The target is a carrier domain-containing protein from Clostridia.

Target sequence: MVFEKLKEIFGRVMPQCDPATITMDSVLATDLGVDSLNMMLLAITVEDEFKIRFSSDAKLETVKDIVDYVEANAK

Starting minibinder sequence: SERELLQKIRSLLRQALAARKAGDRAAEERIKRQAARAAKLFLETYPDSQHDEALLQYLPIFVKAEEASQ

The two are predicted to dock like this:
């Protein structure tokens, strides 16, 4: 499942983040503390794993936003 | 070229993450500075970039954060 894989990716990018605390409603910047560097690292990791590219108009504010984008764009 | 510089930035970010996973703090910090310099060059050289990639929206914030840490 995309959500479960995404939690694994969070653990790799941000080792201090406890994957058990991540929900679909988690706000990346505030609930999970994702800064600009970690956002870029997270984005490129997701792009590589799912073979996608986030477009410039992608709204990447919550975990759900990422999951929805991947589900809509991954083959 | 614009595309080549963007790919360089992505490569440096991947290398920084690999250094983080390896626990090599000195390498991670060095590569982050290299990525910030490449990102700054990108922003200065291609201020009207037409690339449709979300990564571009984070570059200004990243550069500013790295300059503040110097």
């Amino acid at each position: 499942m995309v959500f479960e894989k995404l939690k694994e990716i969070f653990g790799r990018v941000m080792p201090q983040c406890d994957p058990a605390t991540i929900t679909m409603d988690s706000v990346l910047a505030t609930d999970l503390g994702v800064d600009s560097l970690n956002m870029m690292l997270l984005a490129i990791t997701v792009e590589d794993e799912f073979k996608i590219r986030f477009s410039s108009d992608a709204k990447l504010e919550t975990v759900k936003d990422i999951v929805d984008y991947v589900e809509a764009n991954a083959k | 070229s614009e595309r080549e510089l963007l790919q360089k930035i992505r490569s440096l970010l991947r290398q920084a993450l690999a250094a983080r996973k390896a626990g090599d703090r000195a390498a991670e910090e060095r590569i982050k500075r290299q990525a910030a310099r490449a990102a700054k060059l990108f922003l200065e050289t291609y201020p009207d970039s037409q690339h449709d990639e979300a990564l571009l929206q984070y570059l200004p914030i990243f550069v500013k954060a790295e300059e503040a840490s110097q």

All structures and outcomes here are computed rather than measured, with each replacement judged by how the predicted interface is rated.

Q: The first trial changes the binder's Lys32 to Gln and Tyr58 to Arg. Lys32, in helix 2, rests on the target's Leu37, and Tyr58, in helix 3, lies against the target's Met39 and Met40. What happens?

A: Predicted affinity is about the same, and the starting design remains the current lead. Both new side chains keep the old partners, probably because their carbon stems can also cover nonpolar surface. Elsewhere, binder Gln57 meets target Ser56, while binder Leu17 leaves target Leu41.

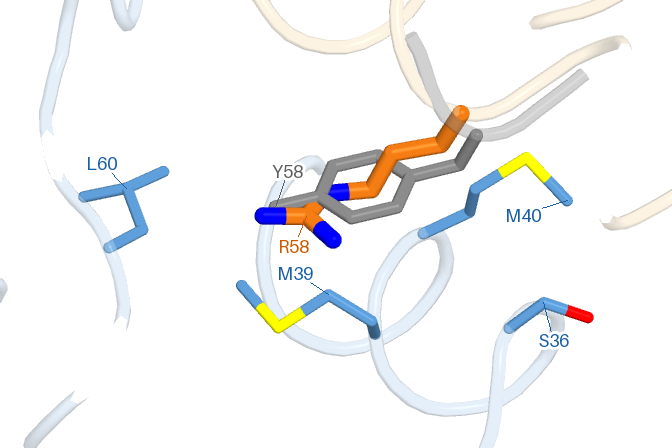
Tyr58 to Arg, with the old side chain in gray, the new one in orange, and target Ser36, Met39, Met40 and Leu60 in blue. Throughout, dashed lines are the polar contacts of just the one model drawn; a bond that most other predictions lack is treated as absent in the text.

Q: In binder helix 1, Leu17 sits against the target's Val13 and Leu41. What does Leu17 to Ala do?

A: The modelled interaction gets weaker. Alanine still touches Leu41 but no longer reaches Val13, and binder Arg20 loses its hydrogen bond to the Val13 backbone. New contacts, including a salt bridge from Arg20 to target Asp35, apparently do not make up for the smaller hydrophobic side chain.

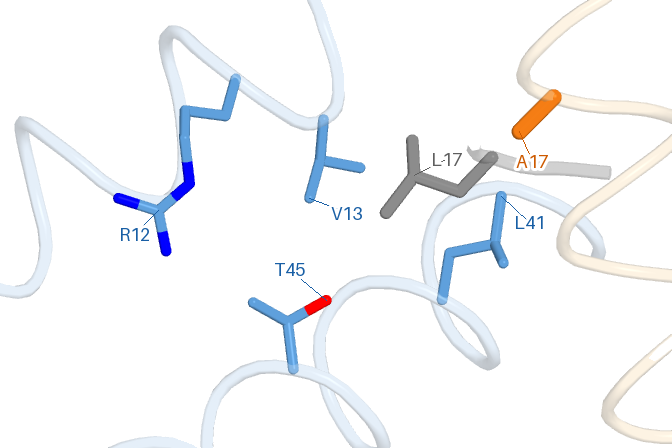
Leu17 to Ala, beside target Arg12, Val13, Leu41 and Thr45.

Q: On the same helix, Arg10 forms a salt bridge with target Glu47 while lying against the like-charged target Arg53, and Arg14 pairs with target Asp48. How does the binder fare with Arg10 to Phe and Arg14 to Ile?

A: It is predicted to bind far more weakly, and it can no longer be placed reliably on the target. Removing both salt bridges is a plausible cause, though this trial cannot divide the loss between the replacements.

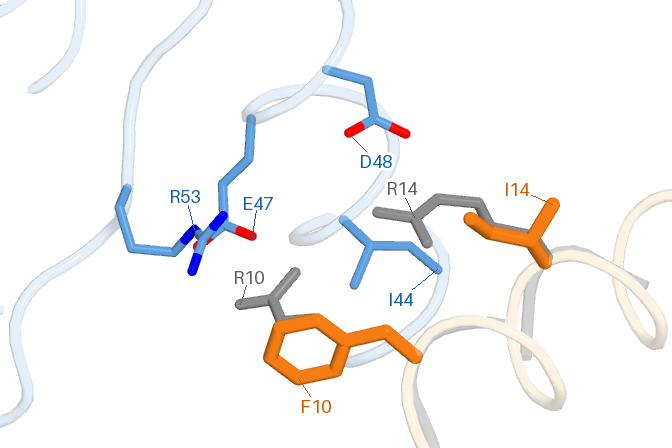
Arg10 to Phe and Arg14 to Ile, with the variant laid onto the earlier pose near target Ile44, Glu47, Asp48 and Arg53.

Q: In binder helix 3, Leu59 just grazes target Met40, and Ile61 leans on target Ser36. What follows from Leu59 to His together with Ile61 to Val?

A: The pair is expected to reduce affinity greatly. No dependable bound arrangement emerges, so there are no new contacts to read. The modest contacts of the old residues do not explain so large a loss.

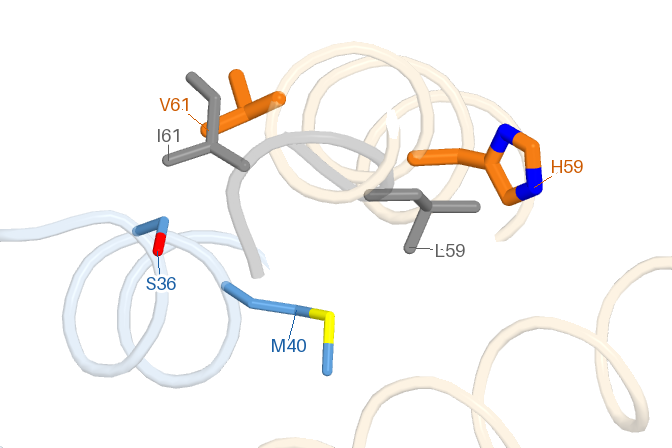
Leu59 to His and Ile61 to Val, with target Ser36 and Met40.

Q: Back at the binder position that touches target Val13 and Leu41, what is the effect of Leu17 to Trp?

A: This variant is far inferior by the score. Tryptophan keeps both partners and adds the target's Arg12 and Pro15, so lost packing is not the explanation. Since alanine also fares poorly, the site seems to prefer a side chain of about leucine's size and shape.

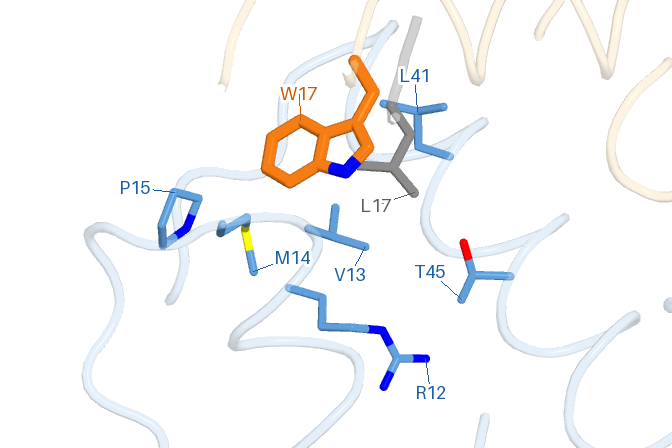
Leu17 to Trp, among target Arg12, Val13, Met14, Pro15, Leu41 and Thr45.

Q: Ala54, at the beginning of binder helix 3, touches the target's Phe54, and their backbones share a hydrogen bond. What comes of Ala54 to Ile?

A: The binder is predicted to bind more tightly, and this variant becomes the current lead. The backbone hydrogen bond is no longer seen, but isoleucine reaches target Leu60 as well as Phe54. Binder Arg10, Leu13 and Arg14 also settle against target Ile44. Fuller hydrophobic contact along both helices probably accounts for the gain.

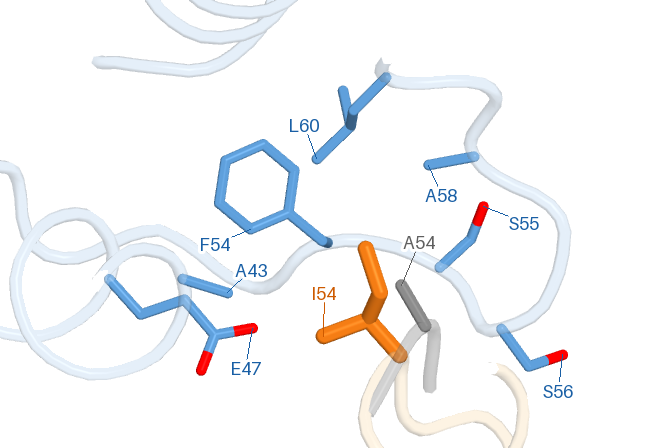
Ala54 to Ile, with target residues including Ala43, Phe54, Ala58 and Leu60.

Q: With Ile54 in place, binder Tyr58 still lies across target Met39 and Met40. What about Tyr58 to Phe?

A: The modelled interaction is essentially unchanged, and the current lead keeps tyrosine. Phenylalanine covers the same methionines, which suggests that the hydroxyl adds little. That agrees with arginine reaching them in the first trial.

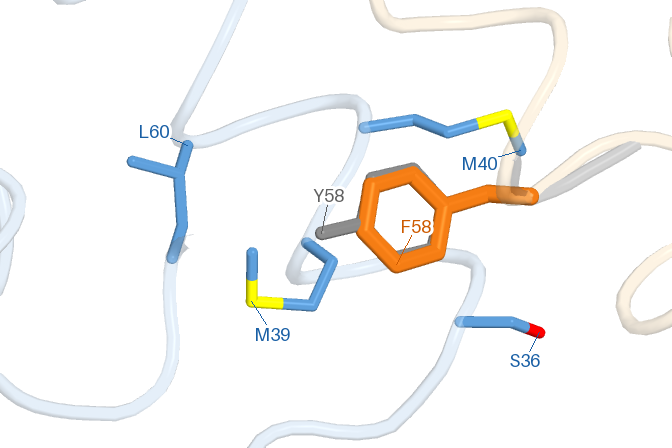
Tyr58 to Phe, beside target Ser36, Met39, Met40 and Leu60.

Q: Glu53, in the binder loop before helix 3, now only skims the target stretch from Arg53 to Ser56. How does Glu53 to Asp turn out?

A: It is expected to enhance affinity, and Asp53 joins Ile54 in the current lead. The aspartate forms a salt bridge with target Arg53. The charge is the same as before, so the likely advantage is that a side chain one carbon shorter holds it in a more useful place.

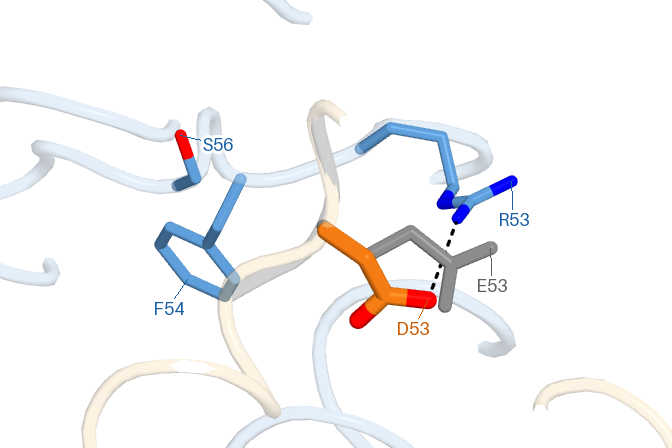
Glu53 to Asp, near target Arg53, Phe54 and Ser56.

Q: Leu55 of binder helix 3 nestles against target Met40 and Ile44. What happens with Leu55 to Ile?

A: The two are about level by the score, so leucine stays. Isoleucine touches the same target residues, and this nonpolar patch appears to accept either branching pattern in a side chain of this size.

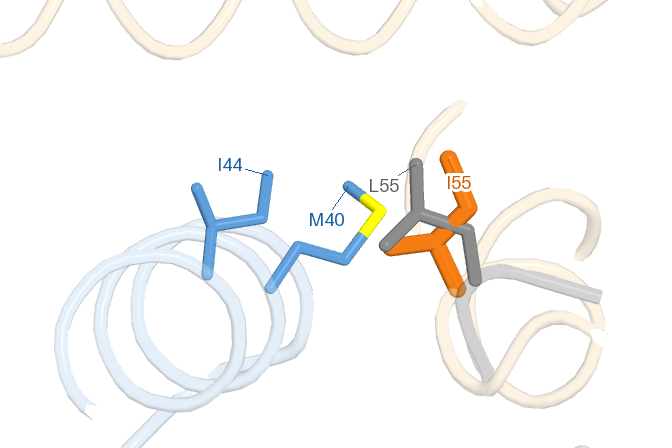
Leu55 to Ile, with target Met40 and Ile44.

Q: In the current lead, Arg10 lies along target Ile44 and pairs with target Glu47, close to the positive charge of target Arg53. What does Arg10 to Glu bring?

A: Predicted binding becomes much weaker. The binder shifts, leaving Glu10 against target Leu41 and Ile44. The bridge to Glu47 is gone, as is the one between binder Arg14 and target Asp48, although binder Arg20 gains one with target Asp35. Arg10 seems to help hold helix 1 in register, which would outweigh any repulsion from Arg53.

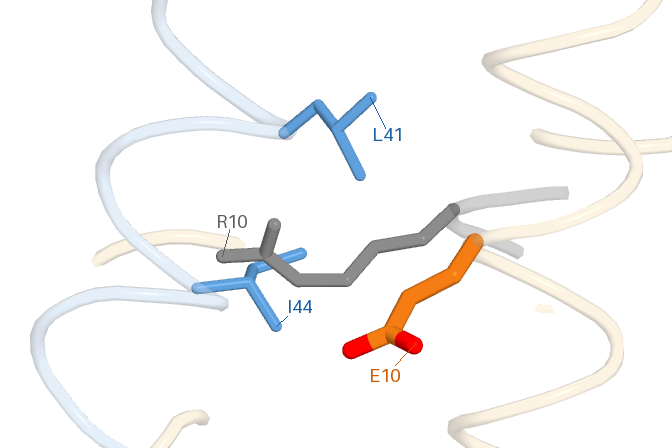
Arg10 to Glu, with the old binder laid onto the new pose beside target Leu41 and Ile44.

Q: Phe62, in binder helix 3, covers target Leu37 and Met40 and makes a backbone hydrogen bond to target Ser36. How does Phe62 to Met compare?

A: It is expected to reduce affinity sharply. Methionine retains only the Met40 contact, and helix 1 loses some of its packing against target Leu41 and Ile44. A flexible chain, though hydrophobic, probably cannot stand in for a broad, rigid ring here.

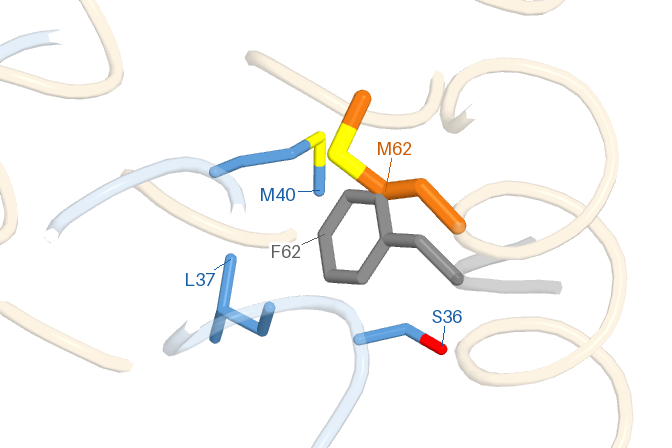
Phe62 to Met, next to target Ser36, Leu37 and Met40.

Q: Binder Leu59 now rests on target Met40, alongside Phe62 and its contacts with target Ser36, Leu37 and Met40. What if Leu59 to Asp is combined with Phe62 to Ser?

A: The modelled interaction gets far weaker. Ser62 hydrogen-bonds to Ser36 and Asp59 only brushes it, while binder Ile61 loses hold of it. Neither new residue covers Leu37 or Met40. The loss of hydrophobic cover is the likely cause, though each replacement's share is unknown.

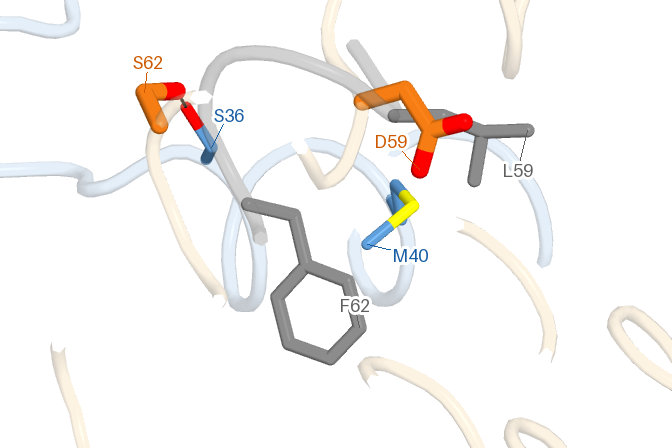
Leu59 to Asp and Phe62 to Ser, with the old binder laid onto the new pose near target Ser36 and Met40.

Q: Binder Arg14 lies against target Ile44 and forms its salt bridge with target Asp48. Where does Arg14 to Glu leave the design?

A: It is predicted to bind much more weakly. Glu14 touches target Leu41 and keeps neither former contact. Beyond breaking the salt bridge, a negative charge probably sits poorly near this acidic part of the target helix.

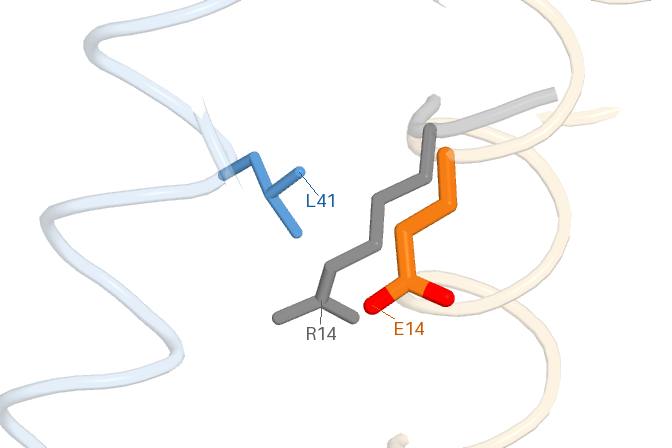
Arg14 to Glu, with the old binder laid onto the new pose beside target Leu41.

Q: Consider again the binder leucine that rests on target Met40. What does Leu59 to Asn do by itself?

A: The result is far inferior by the score. Asparagine finds no stable partner on the target, binder Leu55 leaves target Ile44, and binder Leu17 leaves target Val13. Leucine may therefore help seat the helices as well as cover Met40. That would also fit the two paired trials that put polar residues here.

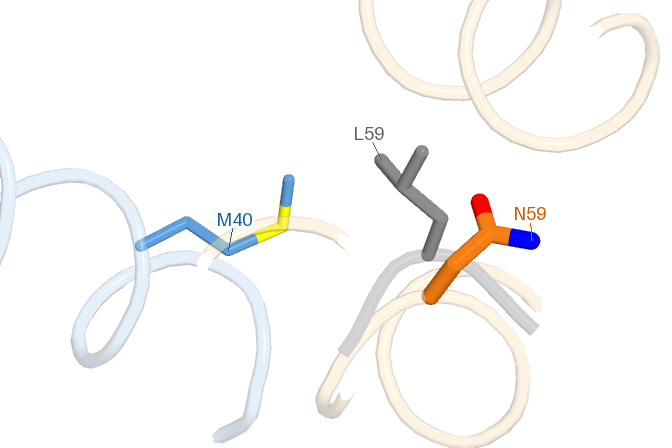
Leu59 to Asn, with target Met40.

Q: Lys21, in binder helix 1, is near the similarly charged target Arg12, and binder Ile61 leans on target Ser36. What is the result of Lys21 to Val with Ile61 to Gly?

A: The modelled interaction gets stronger, and both replacements enter the current lead. Val21 and Gly61 have only marginal contact with Arg12 and Ser36, respectively, while binder Tyr58 now reaches Ser36. Relief of charge repulsion may help, and so may extra room around helix 3, but neither replacement is tested alone.

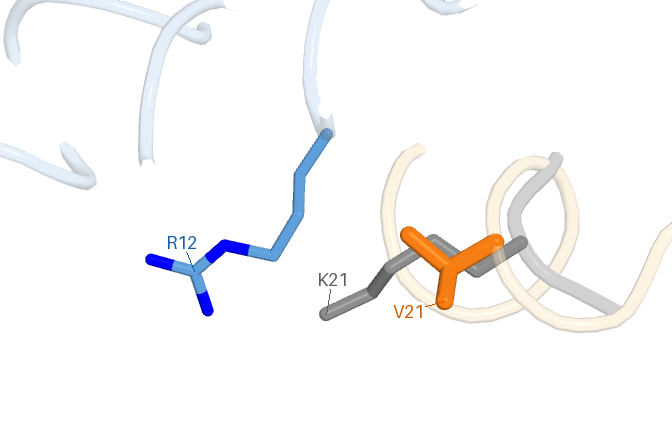
Lys21 to Val, beside target Arg12.

Q: In this lead, Arg10 still touches target Ile44 and bridges to target Glu47, near target Arg53. How does Arg10 to Gln fare?

A: It is expected to reduce affinity. Glutamine scarcely reaches Ile44 and, being neutral, cannot form the salt bridge. Polarity alone seems no substitute for arginine's length and positive charge.

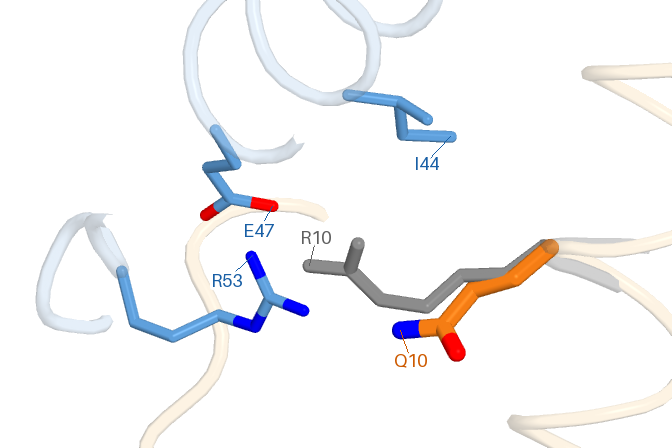
Arg10 to Gln, near target Ile44, Glu47 and Arg53.

Q: Binder Arg10 engages target Ile44 and Glu47 from helix 1, while Phe62 covers target Leu37 and Met40 from helix 3. What happens with Arg10 to His plus Phe62 to Asn?

A: Predicted binding is far weaker, and the binder's position on the target becomes uncertain. Giving up a salt bridge and an aromatic contact together probably loosens both helices, in keeping with the single replacements at these positions.

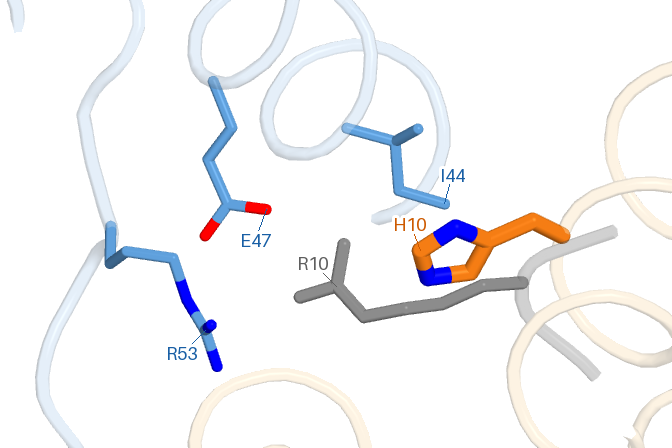
Arg10 to His, with target Ile44, Glu47 and Arg53.

Q: Given those same contacts with target Ile44 and Glu47, what does the binder replacement Arg10 to Val do?

A: The modelled interaction weakens greatly. Valine keeps contact with Ile44, but the binder shifts: its Leu13 and Arg14 come off Ile44 and meet target Leu37 and Leu41, respectively. The salt bridges to target Glu47 and Asp48 both disappear. As with glutamate, touching Ile44 appears insufficient to keep helix 1 in place.

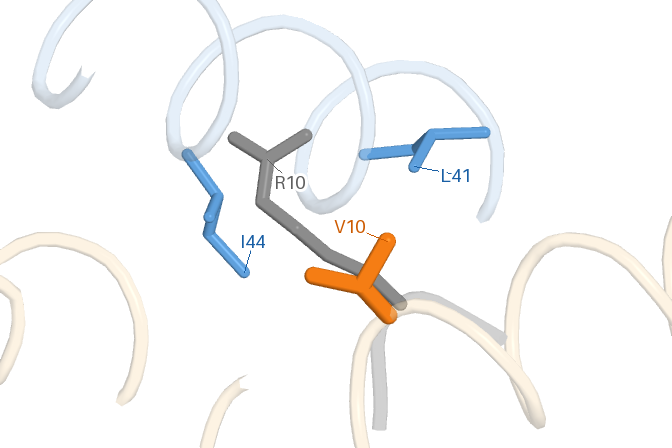
Arg10 to Val, with the old binder laid onto the new pose near target Leu41 and Ile44.

Q: Binder Ile54 sits against target Phe54 and Leu60, and Arg10 has its usual target partners, Ile44 and Glu47. What comes of Arg10 to Glu together with Ile54 to Tyr?

A: The variant is predicted to bind more weakly. Glu10 hardly meets Ile44, while Tyr54 keeps isoleucine's partners and spreads onto target Met39, Ala43, Ser55, Ser56 and Ala58. Binder Gln57 loses its hydrogen bonds to the backbone of Ser56 and Ala58, and binder Asp52 leaves Ser55. The drop is milder than with Glu10 alone, so tyrosine may compensate in part, but the two trials start from different leads.

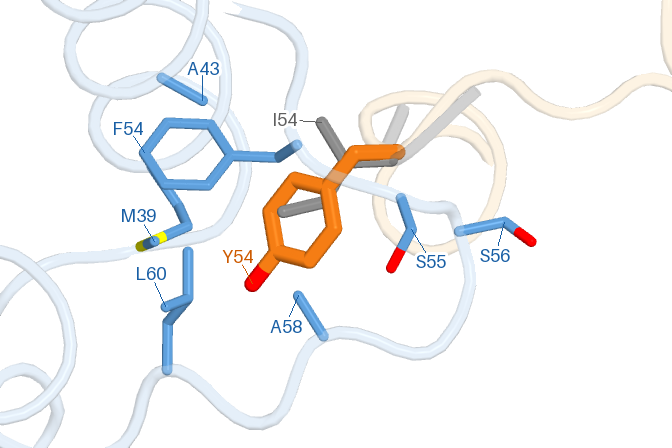
Ile54 to Tyr, among target Met39, Ala43, Phe54, Ser55, Ser56, Ala58 and Leu60.

The best design overall carries Lys21 to Val, Glu53 to Asp, Ala54 to Ile and Ile61 to Gly. It is predicted to bind far more tightly than the starting design, and its interface is modelled with confidence.

Final sequence: SERELLQKIRSLLRQALAARVAGDRAAEERIKRQAARAAKLFLETYPDSQHDDILLQYLPGFVKAEEASQ

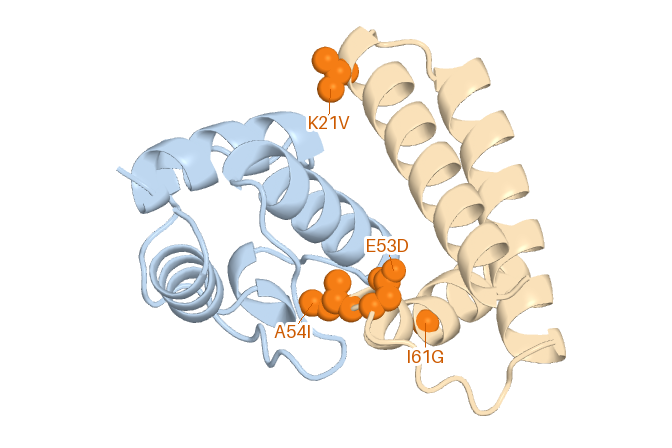
The whole final complex, with the target in pale blue, the binder in pale orange, and the side chains that differ from the start as orange spheres.

Against this target, the predictions favor a binder that covers the hydrophobic surface of target Leu37, Met40, Leu41 and Ile44 and offers positive charges to the neighboring acids. On binder helix 1, that means Arg10 for target Glu47 and Arg14 for target Asp48, with Leu13 over the nonpolar patch and a medium-sized Leu17 reaching target Val13. On helix 3, they favor Ile54 against target Phe54 and Leu60, leucine at 59 and the phenylalanine ring at 62. There is more freedom at binder position 55, where leucine or isoleucine serves, and at 58, where tyrosine or phenylalanine does.

At the edges, the predictions prefer aspartate to glutamate at binder position 53, although its salt bridge is not among the final design's contacts, and they favor Val21 and Gly61 as a pair. Binder Arg20 hydrogen-bonds to target Val13 and Asn38, and binder Asp52 and Gln57 to the loop around target Ser56, but these, like Leu13, are never varied. The changes to avoid, by these predictions, are removing either arginine at binder positions 10 and 14, making 17 much smaller or larger, putting a polar residue at 59, and giving up the ring at 62.